# Antibody mutations against a STAS/SEC14 domain-containing protein

Target, a STAS/SEC14 domain-containing protein: MSLHELPFAKIIILREDIAEVMINDGVEMDVNMVGQYHDFLLSHLRAPFSLLVNKVNSYTYNFDAQQKLATLKEINVMAVVAYNRATILSTETLASYPRDERWNLKVFLNRSDAMAWLLSKQGVCSIASAYARLTGQQDTR

Starting antibody Fv: VH: QVQLVQSGAEVKKPGSSVKVSCKASGYTLIMKEMHWVRQAPGQGLEWMGWIDPTFGLIQYNEKFKGRVTITADKSTSTAYMELSSLRSEDTAVYYCARWTLSSNYWGQGTTVTVSS VL: DIQMTQSPSSLSASVGDRVTITCKASQNVGSILAWYQQKPGKAPKSLISSASRLQSGVPSRFSGSGSGTDFTLTISSLQPEDFATYFCQQDFSFYITFGQGTKVEIK

Computed backbone of the complex, before any changes:
């Protein structure tokens, strides 16, 4: 378990394949920040990995960042922790953006439930399923 | 333009259950969050609980002691509220409501009368 | 839970009067506060959202103000159709709460 700071976020590596993400208060995420965030995940985690997105702070994404966010094939599931209704509504809007693949995402009202769900899902991701996501094939030849 | 249409009035005996439906109509592809509120005769509004089917979230007012169950059917855009172990003090008008950051929609209300 | 306290619980007024109703939240709700009008036998009607945003079709004599914990609904010149009960509501938290209501009656 190790804490890392980006200019716009704190990221805790909880396990080789699990990270907790907290964007700093008042940040407007742009495409460069999303790129830095994705590069960090790829360089510090073993794929497939899962994310605990802990929304303790208020932050936004500009239009281009919303389209690019969490498009990594290496992401298994995301557990989002929300602390008010505005966060749930904004997360729903963000998750509804058209993407090549929809996010495997669930929203929770407290961190402990989010963590329990995330741990239950990270152990069920099969090698065949992860391989198909990385290669675009369902057959594992 | 969202419209919420609730099921009709019900008369129930103490100890029984009631299930009120709330169908959303207008342009929508996805069942959204739904709140349930009741109002006893001459009384204020009492929030009962909420469901967000998109994320599978459910919250209940603890005052109902586990007697309330809120569900949703995405295929029919219908939410349900079931209140069990009915008592005379559960006599009220029951409303469904959808509250967004910009707009608030309410159903017409369903009168539930609990009498022996 | 965030408690919402309205004042007064009832008032009597004449057509043409200026009416002021207050709502106090036990915790900061920012501007996430709504006002409703309710007449007997009817569902609540939304008047104001986000503390001050007048809803479509609501007469301009209605206005809302405030932020944080203290909020006010004002009717600048009371009309015969305005005799009703008024409620405030916060939906900032996951537990939604309402004020107890303010009944506005004909003097």
């Amino acid at each position: 378990m190790s804490l890392h700071e980006l200019p716009f976020a704190k990221i805790i590596i909880l396990r080789e394949d699990i990270a907790e993400v907290m964007i700093n208060d008042g940040v407007e995420m742009d495409v460069n920040m999303v790129g830095q965030y994705h590069d960090f995940l790829l360089s510090h985690l073993r794929a497939p990995f899962s994310l605990l997105v802990n929304k303790v702070n208020s932050y936004t994404y500009n239009f281009d960042a919303q389209q690019k966010l969490a498009t990594l094939k290496e992401i298994n599931v995301m557990a989002v922790v929300a602390y008010n209704r505005a966060t749930i509504l904004s997360t729903e809007t963000l998750a509804s953006y058209p993407r090549d693949e929809r996010w495997n995402l669930k929203v929770f009202l407290n961190r402990s439930d989010a963590m329990a769900w995330l741990l239950s899902k990270q152990g069920v991701c099969s090698i065949a399923s992860a391989y198909a996501r990385l290669t675009g094939q369902q057959d594992t030849r | 333009q969202v419209q919420l249409v609730q099921s009709g009035a019900e008369v129930k005996k103490p100890g029984s259950s009631v299930k009120v439906s709330c169908k959303a109509s207008g342009y929508t592809l996805i069942m959204k969050e739904m709140h349930w509120v009741r109002q006893a005769p001459g009384q204020g509004l009492e929030w009962m609980g909420w469901i967000d089917p998109t994320f599978g979230l459910i919250q209940y007012n603890e005052k109902f002691k586990g007697r309330v169950t809120i569900t949703a059917d995405k295929s029919t855009s219908t939410a349900y509220m079931e209140l069990s172990s009915l008592r005379s003090e559960d006599t009220a008008v029951y409303y469904c409501a959808r509250w967004t950051l910009s707009s608030n929609y309410w159903g017409q209300g369903t009168t539930v009368t609990v009498s022996s | 839970d965030i408690q919402m306290t309205q004042s007064p619980s009832s008032l009597s007024a004449s057509v043409g009067d200026r009416v002021t109703i207050t709502c106090k939240a036990s915790q900061n709700v920012g501007s996430i506060l709504a006002w409703y009008q309710q007449k007997p036998g009817k569902a609540p009607k939304s008047l104001i959202s986000s503390a001050s945003r007048l809803q479509s079709g609501v007469p301009s004599r209605f206005s809302g103000s405030g932020s944080g914990t203290d909020f006010t609904l004002t009717i600048s010149s009371l009309q015969p159709e305005d005799f009703a009960t008024y409620f405030c509501q916060q939906d900032f938290s996951f537990y939604i709460t309402f004020g107890q209501g303010t009944k506005v009656e004909i003097k």

The site comprised a target helix carrying Arg85, Ile88, Leu89, Thr91 and Glu92, the preceding Ala82 to Asn84, and a neighbouring strand running from Leu105 towards Leu109. Antibody residues are labelled heavy or light and numbered sequentially along each chain; all others are the target's. Every structure and binding outcome here came from a computer model, and none was measured experimentally.

## 1. Heavy p.Asp52Ile and p.Trp99Tyr

This pair scored below the starting design, the initial baseline. In CDR-H2, heavy Asp52 had sat near the similarly charged Glu92, while heavy Trp99 in CDR-H3 had a backbone hydrogen bond with Arg85. The variant could not be placed reliably, and neither mutation can be blamed individually.

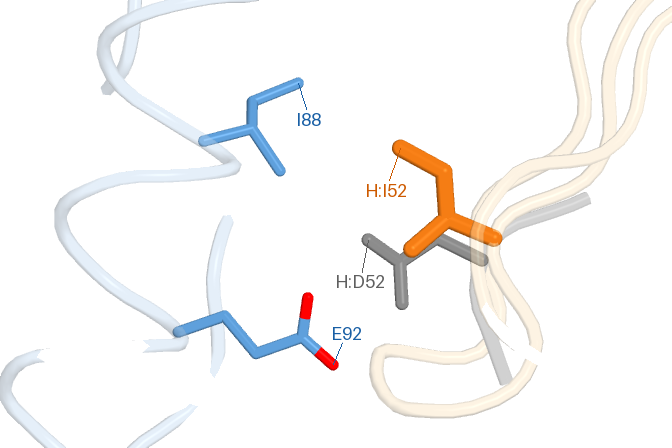
Heavy p.Asp52Ile near Ile88 and Glu92, with the old side chain gray, the new one orange and target residues blue. Here and below, any dashes link polar atoms that lie close in one sampled model; the text counts only contacts that most of the models share.

## 2. Light p.Phe94Glu

Predicted affinity fell. Light Phe94 in CDR-L3 had rested against Ala82, Tyr83, Asn84, Arg85, Ile88 and Leu109. With glutamate the binding mode became uncertain, plausibly because a carboxylate suited this partly hydrophobic patch poorly, despite the nearby arginine.

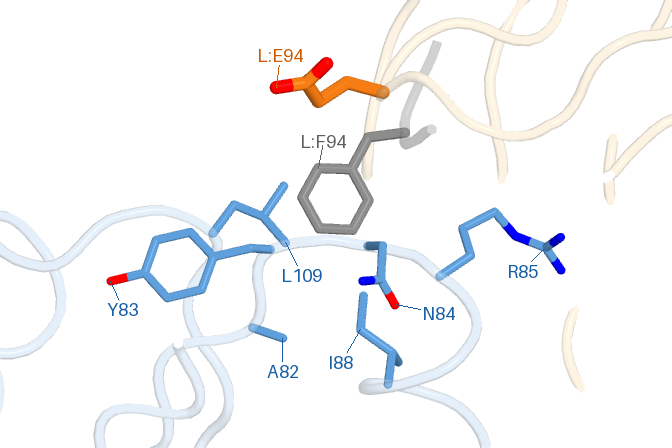
Light p.Phe94Glu, laid onto the earlier design's pose, with Ala82 to Arg85, Ile88 and Leu109.

## 3. Heavy p.Leu101Gln

The model rated this variant less likely to bind. Heavy Leu101 in CDR-H3 had lain against Leu89, and no dependable arrangement emerged with glutamine. A polar amide was probably a poor partner for that leucine.

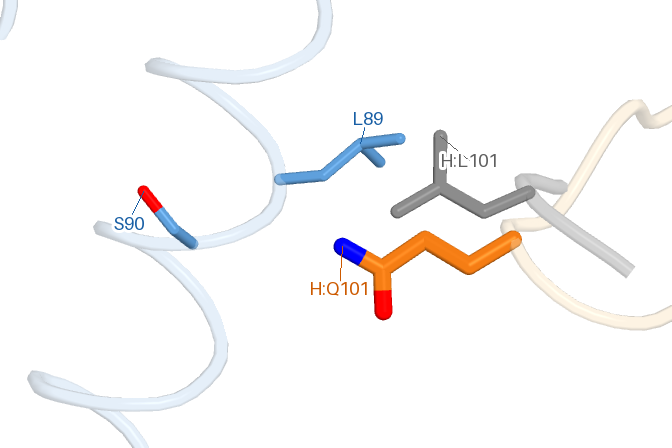
Heavy p.Leu101Gln beside Leu89 and Ser90.

## 4. Heavy p.Asp52His

Histidine was predicted to be advantageous, and this variant became the baseline. Where aspartate had brought negative charge close to Glu92, heavy His52 packed against it and formed a hydrogen bond. Trading repulsion for a polar partner apparently outweighed losing the contacts of heavy Thr54 with Glu92 and heavy Leu57 with Ile88.

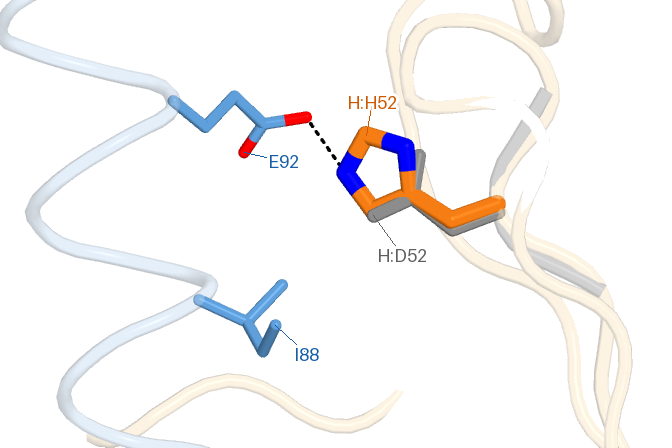
Heavy p.Asp52His with Ile88 and Glu92.

## 5. Heavy p.Phe55Leu

Leucine scored below the baseline. Heavy Phe55 in CDR-H2 had bridged helix and strand, touching Ile88, Thr91, Glu92, Leu105 and Val107. The variant's placement was uncertain, but a smaller side chain without a flat ring may have covered too little of that surface.

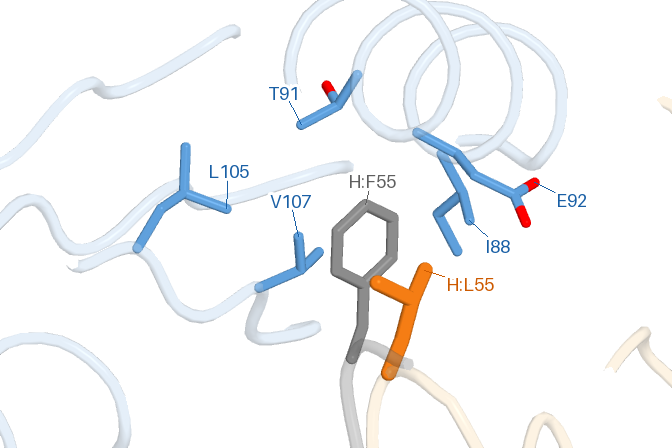
Heavy p.Phe55Leu among Ile88, Thr91, Glu92, Leu105 and Val107.

## 6. Heavy p.His35Asp and p.Leu101Ile

Together these were predicted to be tolerated, leaving the baseline in place. Heavy Ile101 kept the Leu89 contact, and heavy Asp35 in CDR-H1 replaced histidine's packing against Arg85 with a salt bridge. However, Arg85 lost its salt bridge to heavy Glu33 and its backbone hydrogen bonds with heavy Trp99 and light Asp91. Even with new contacts from heavy Trp50, His52 and Thr54, the gains and losses seemed to cancel.

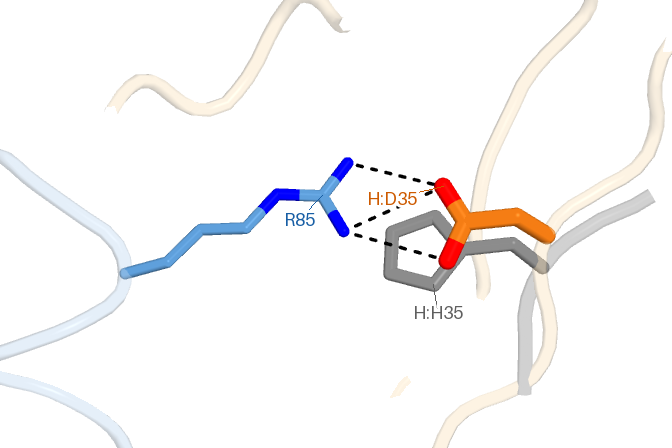
Heavy p.His35Asp next to Arg85.

## 7. Light p.Phe92Tyr

Predicted affinity held steady, so phenylalanine stayed. Either CDR-L3 ring leaned on Asn84, and the main-chain hydrogen bond with Arg85 persisted. That bond needs no particular side chain, and the added hydroxyl apparently contributed little.

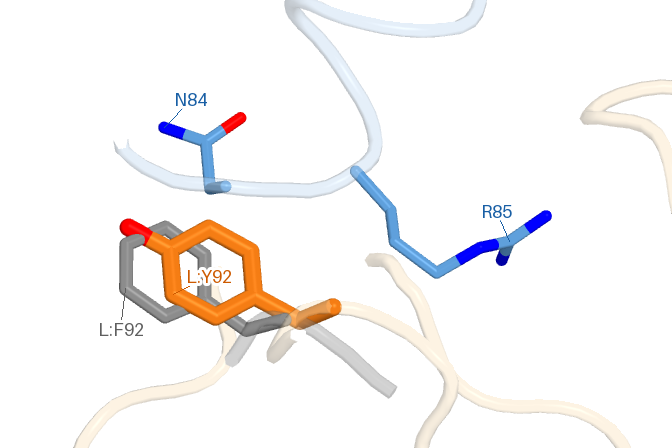
Light p.Phe92Tyr with Asn84 and Arg85.

## 8. Light p.Phe94Met

Methionine was predicted to be severely damaging. Phenylalanine's broad contact with Ala82 to Arg85, Ile88 and Leu109 gave way to an unresolved binding mode. Hydrophobicity alone seemed insufficient here, perhaps because a flexible chain could not reproduce the ring's shape.

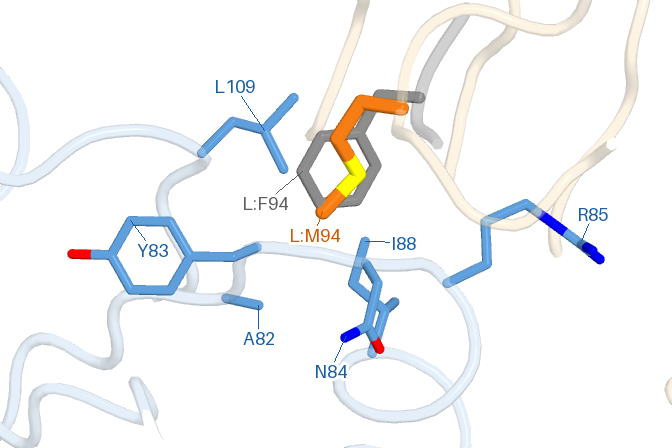
Light p.Phe94Met against Ala82 to Arg85, Ile88 and Leu109.

## 9. Heavy p.Phe55Trp

Predicted affinity rose sharply, and the mutation joined the baseline. Heavy Trp55 retained Thr91, Glu92, Leu105 and Val107, gave up Ile88 and reached Lys106. The larger indole probably gained by lying more fully along the strand.

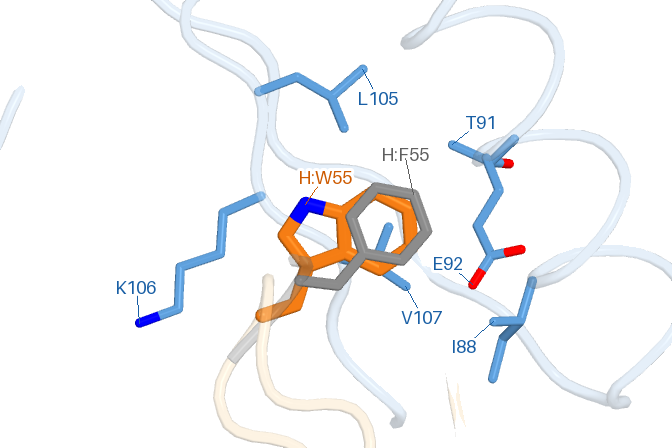
Heavy p.Phe55Trp with Ile88, Thr91, Glu92 and Leu105 to Val107.

## 10. Heavy p.His52Tyr and light p.Phe94Trp

This combination scored far below the baseline. Heavy Tyr52 still hydrogen-bonded to Glu92 but packed against Ile88 instead. Light Trp94 kept the phenylalanine's contacts except Arg85. Either larger ring may have fitted poorly, though such modest contact changes did not explain the size of the drop.

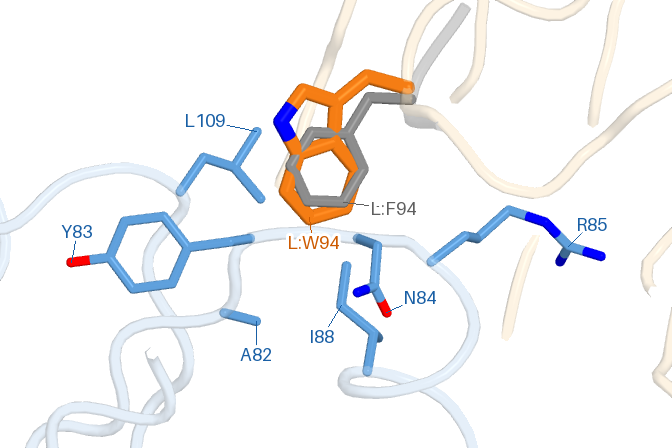
Light p.Phe94Trp beside Ala82 to Arg85, Ile88 and Leu109.

## 11. Heavy p.Leu57Val

Valine made binding much less likely, by the model. Heavy Leu57 in CDR-H2 had reached both Val107 and Leu109, whereas the shorter valine touched only Leu109. Heavy His52 also stopped packing against Glu92, suggesting that the effect spread along the loop.

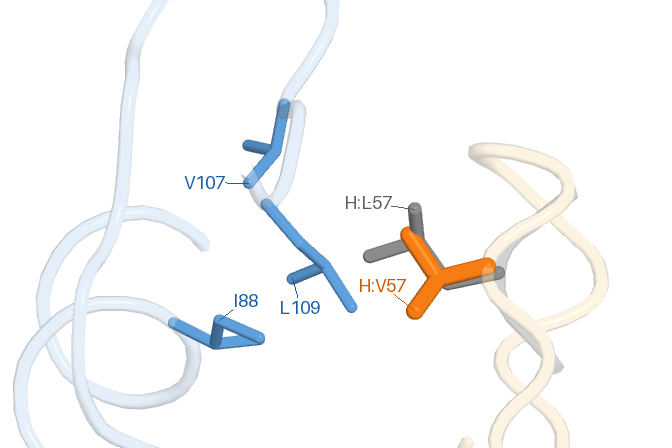
Heavy p.Leu57Val near Ile88, Val107 and Leu109.

## 12. Heavy p.Met31Asn

The variant scored about level with the baseline and was not kept. Neither residue at this CDR-H1 position touched the target consistently, which probably explains the indifference.

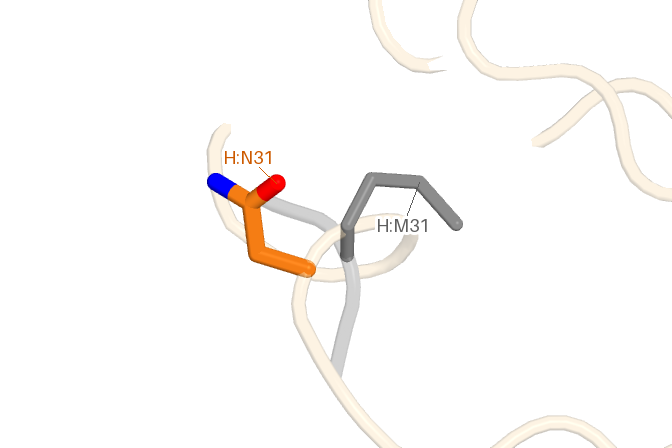
Heavy p.Met31Asn, with no target residue close enough to be drawn.

## 13. Light p.Gly30Glu and p.Asp91Gln

Predicted affinity rose, and both mutations were carried forward. Light Glu30 in CDR-L1 grazed Ser58 and Ala86, where glycine had made no lasting contact. Light Gln91 in CDR-L3 kept the backbone hydrogen bond with Arg85 but lost aspartate's packing and salt bridge there. The contacts offered no clear reason for the gain, and neither mutation was tested alone.

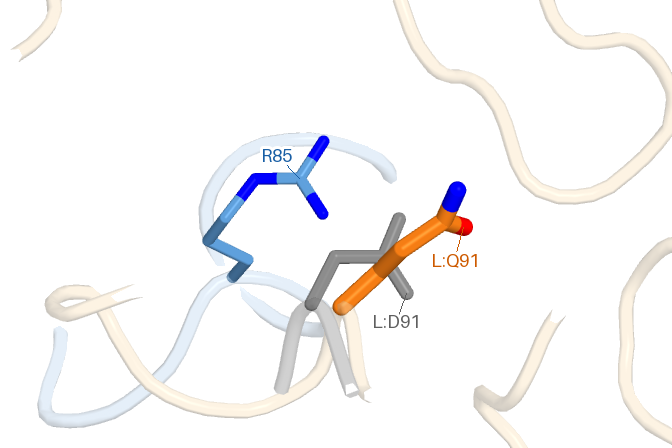
Light p.Asp91Gln beside Arg85.

## 14. Light p.Glu30Thr and p.Phe92Trp

The pair was predicted to be neutral, and the baseline stood. Light Thr30 lost the faint contacts with Ser58 and Ala86, while light Trp92 preserved the Asn84 packing and main-chain bond to Arg85. Heavy Glu33 gained a backbone hydrogen bond with Glu92. Light position 92 again appeared permissive towards aromatic rings.

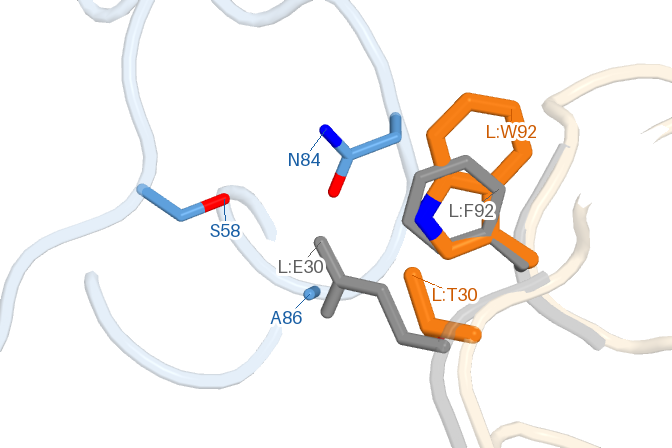
Light p.Phe92Trp and p.Glu30Thr with Ser58, Asn84 and Ala86.

## 15. Light p.Phe94Asp

Aspartate was predicted to be damaging. It only brushed Asn84 and Arg85, leaving Ala82, Tyr83, Ile88 and Leu109 without the ring that had covered them. New contacts, from heavy Trp50 to Ile88 and between the backbones of light Phe92 and Ala86, apparently could not compensate.

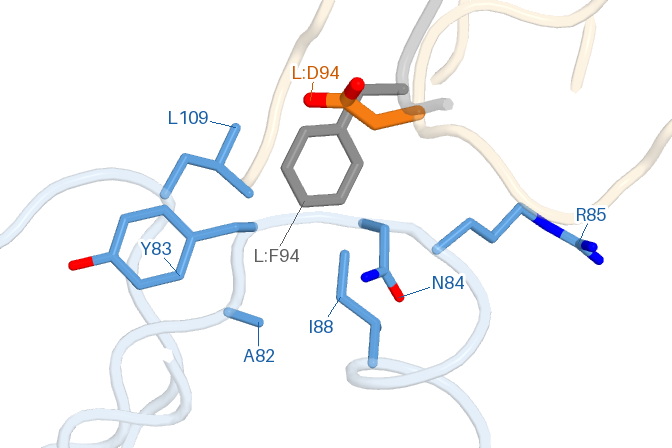
Light p.Phe94Asp with Ala82 to Arg85, Ile88 and Leu109.

## 16. Heavy p.Leu57Gly

Glycine scored below the baseline. Removing the side chain abolished its contacts with Val107 and Leu109; heavy Trp50 and Trp55 picked up Ile88, and Trp55 left Thr91. As with valine, leucine's reach seemed to be missed, although the contacts did not show why valine had cost more against its own baseline.

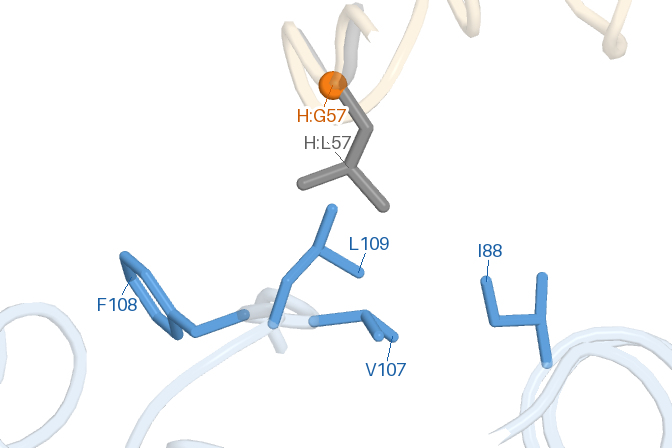
Heavy p.Leu57Gly near Ile88 and Val107 to Leu109.

## 17. Heavy p.Trp55Tyr

Tyrosine was predicted to be tolerated, and tryptophan remained. Heavy Tyr55 lost Thr91 and Glu92 but held Leu105, Lys106 and Val107, while heavy Trp50 gained Ile88. This suggested that the strand contact mattered most, since both tyrosine and tryptophan reached Lys106 and phenylalanine had not.

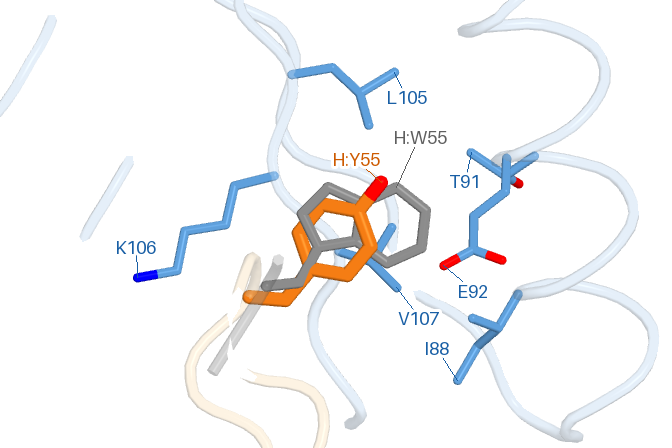
Heavy p.Trp55Tyr with Ile88, Thr91, Glu92 and Leu105 to Val107.

## The resulting design

Variant 13 was the best overall, combining heavy p.Asp52His and p.Phe55Trp with light p.Gly30Glu and p.Asp91Gln. It scored far above the start, with a confidently modelled interface.

Final sequence: VH: QVQLVQSGAEVKKPGSSVKVSCKASGYTLIMKEMHWVRQAPGQGLEWMGWIHPTWGLIQYNEKFKGRVTITADKSTSTAYMELSSLRSEDTAVYYCARWTLSSNYWGQGTTVTVSS VL: DIQMTQSPSSLSASVGDRVTITCKASQNVESILAWYQQKPGKAPKSLISSASRLQSGVPSRFSGSGSGTDFTLTISSLQPEDFATYFCQQQFSFYITFGQGTKVEIK

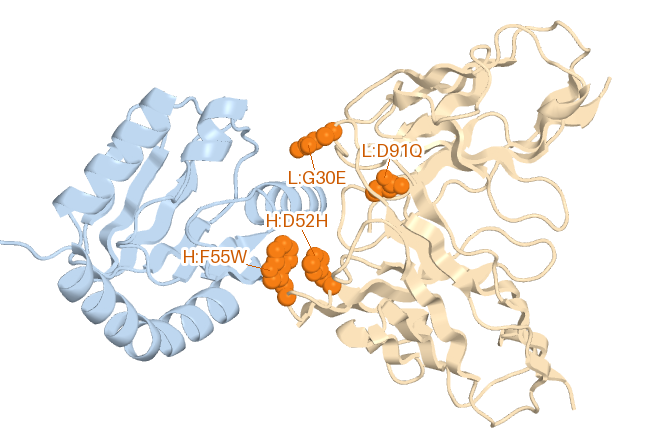
The final complex, with the target pale blue, the antibody pale orange and side chains differing from the start as orange spheres.

## What the target wants

The predictions favored a large aromatic at heavy 55, tryptophan or tyrosine, lying along Leu105 to Val107, with leucine at heavy 57 spanning Val107 and Leu109. At light 94 they favored phenylalanine over every alternative tried. Glu92 was best served by a hydrogen-bonding histidine at heavy 52, and Leu89 by an aliphatic side chain at heavy 101.

Arg85 was held by a salt bridge from heavy Glu33 and backbone hydrogen bonds with heavy Trp99 and light Gln91 and Phe92. Extra acid at heavy 35 brought no net predicted gain, and the salt bridge from light 91 appeared dispensable, at least alongside light Glu30. Heavy 31 and the choice of ring at light 92 left room for variation.

The model argued against an acid at heavy 52, leucine at heavy 55, shortening heavy 57, glutamine at heavy 101, acidic or flexible side chains at light 94, and enlarging the rings at heavy 52 and light 94 together.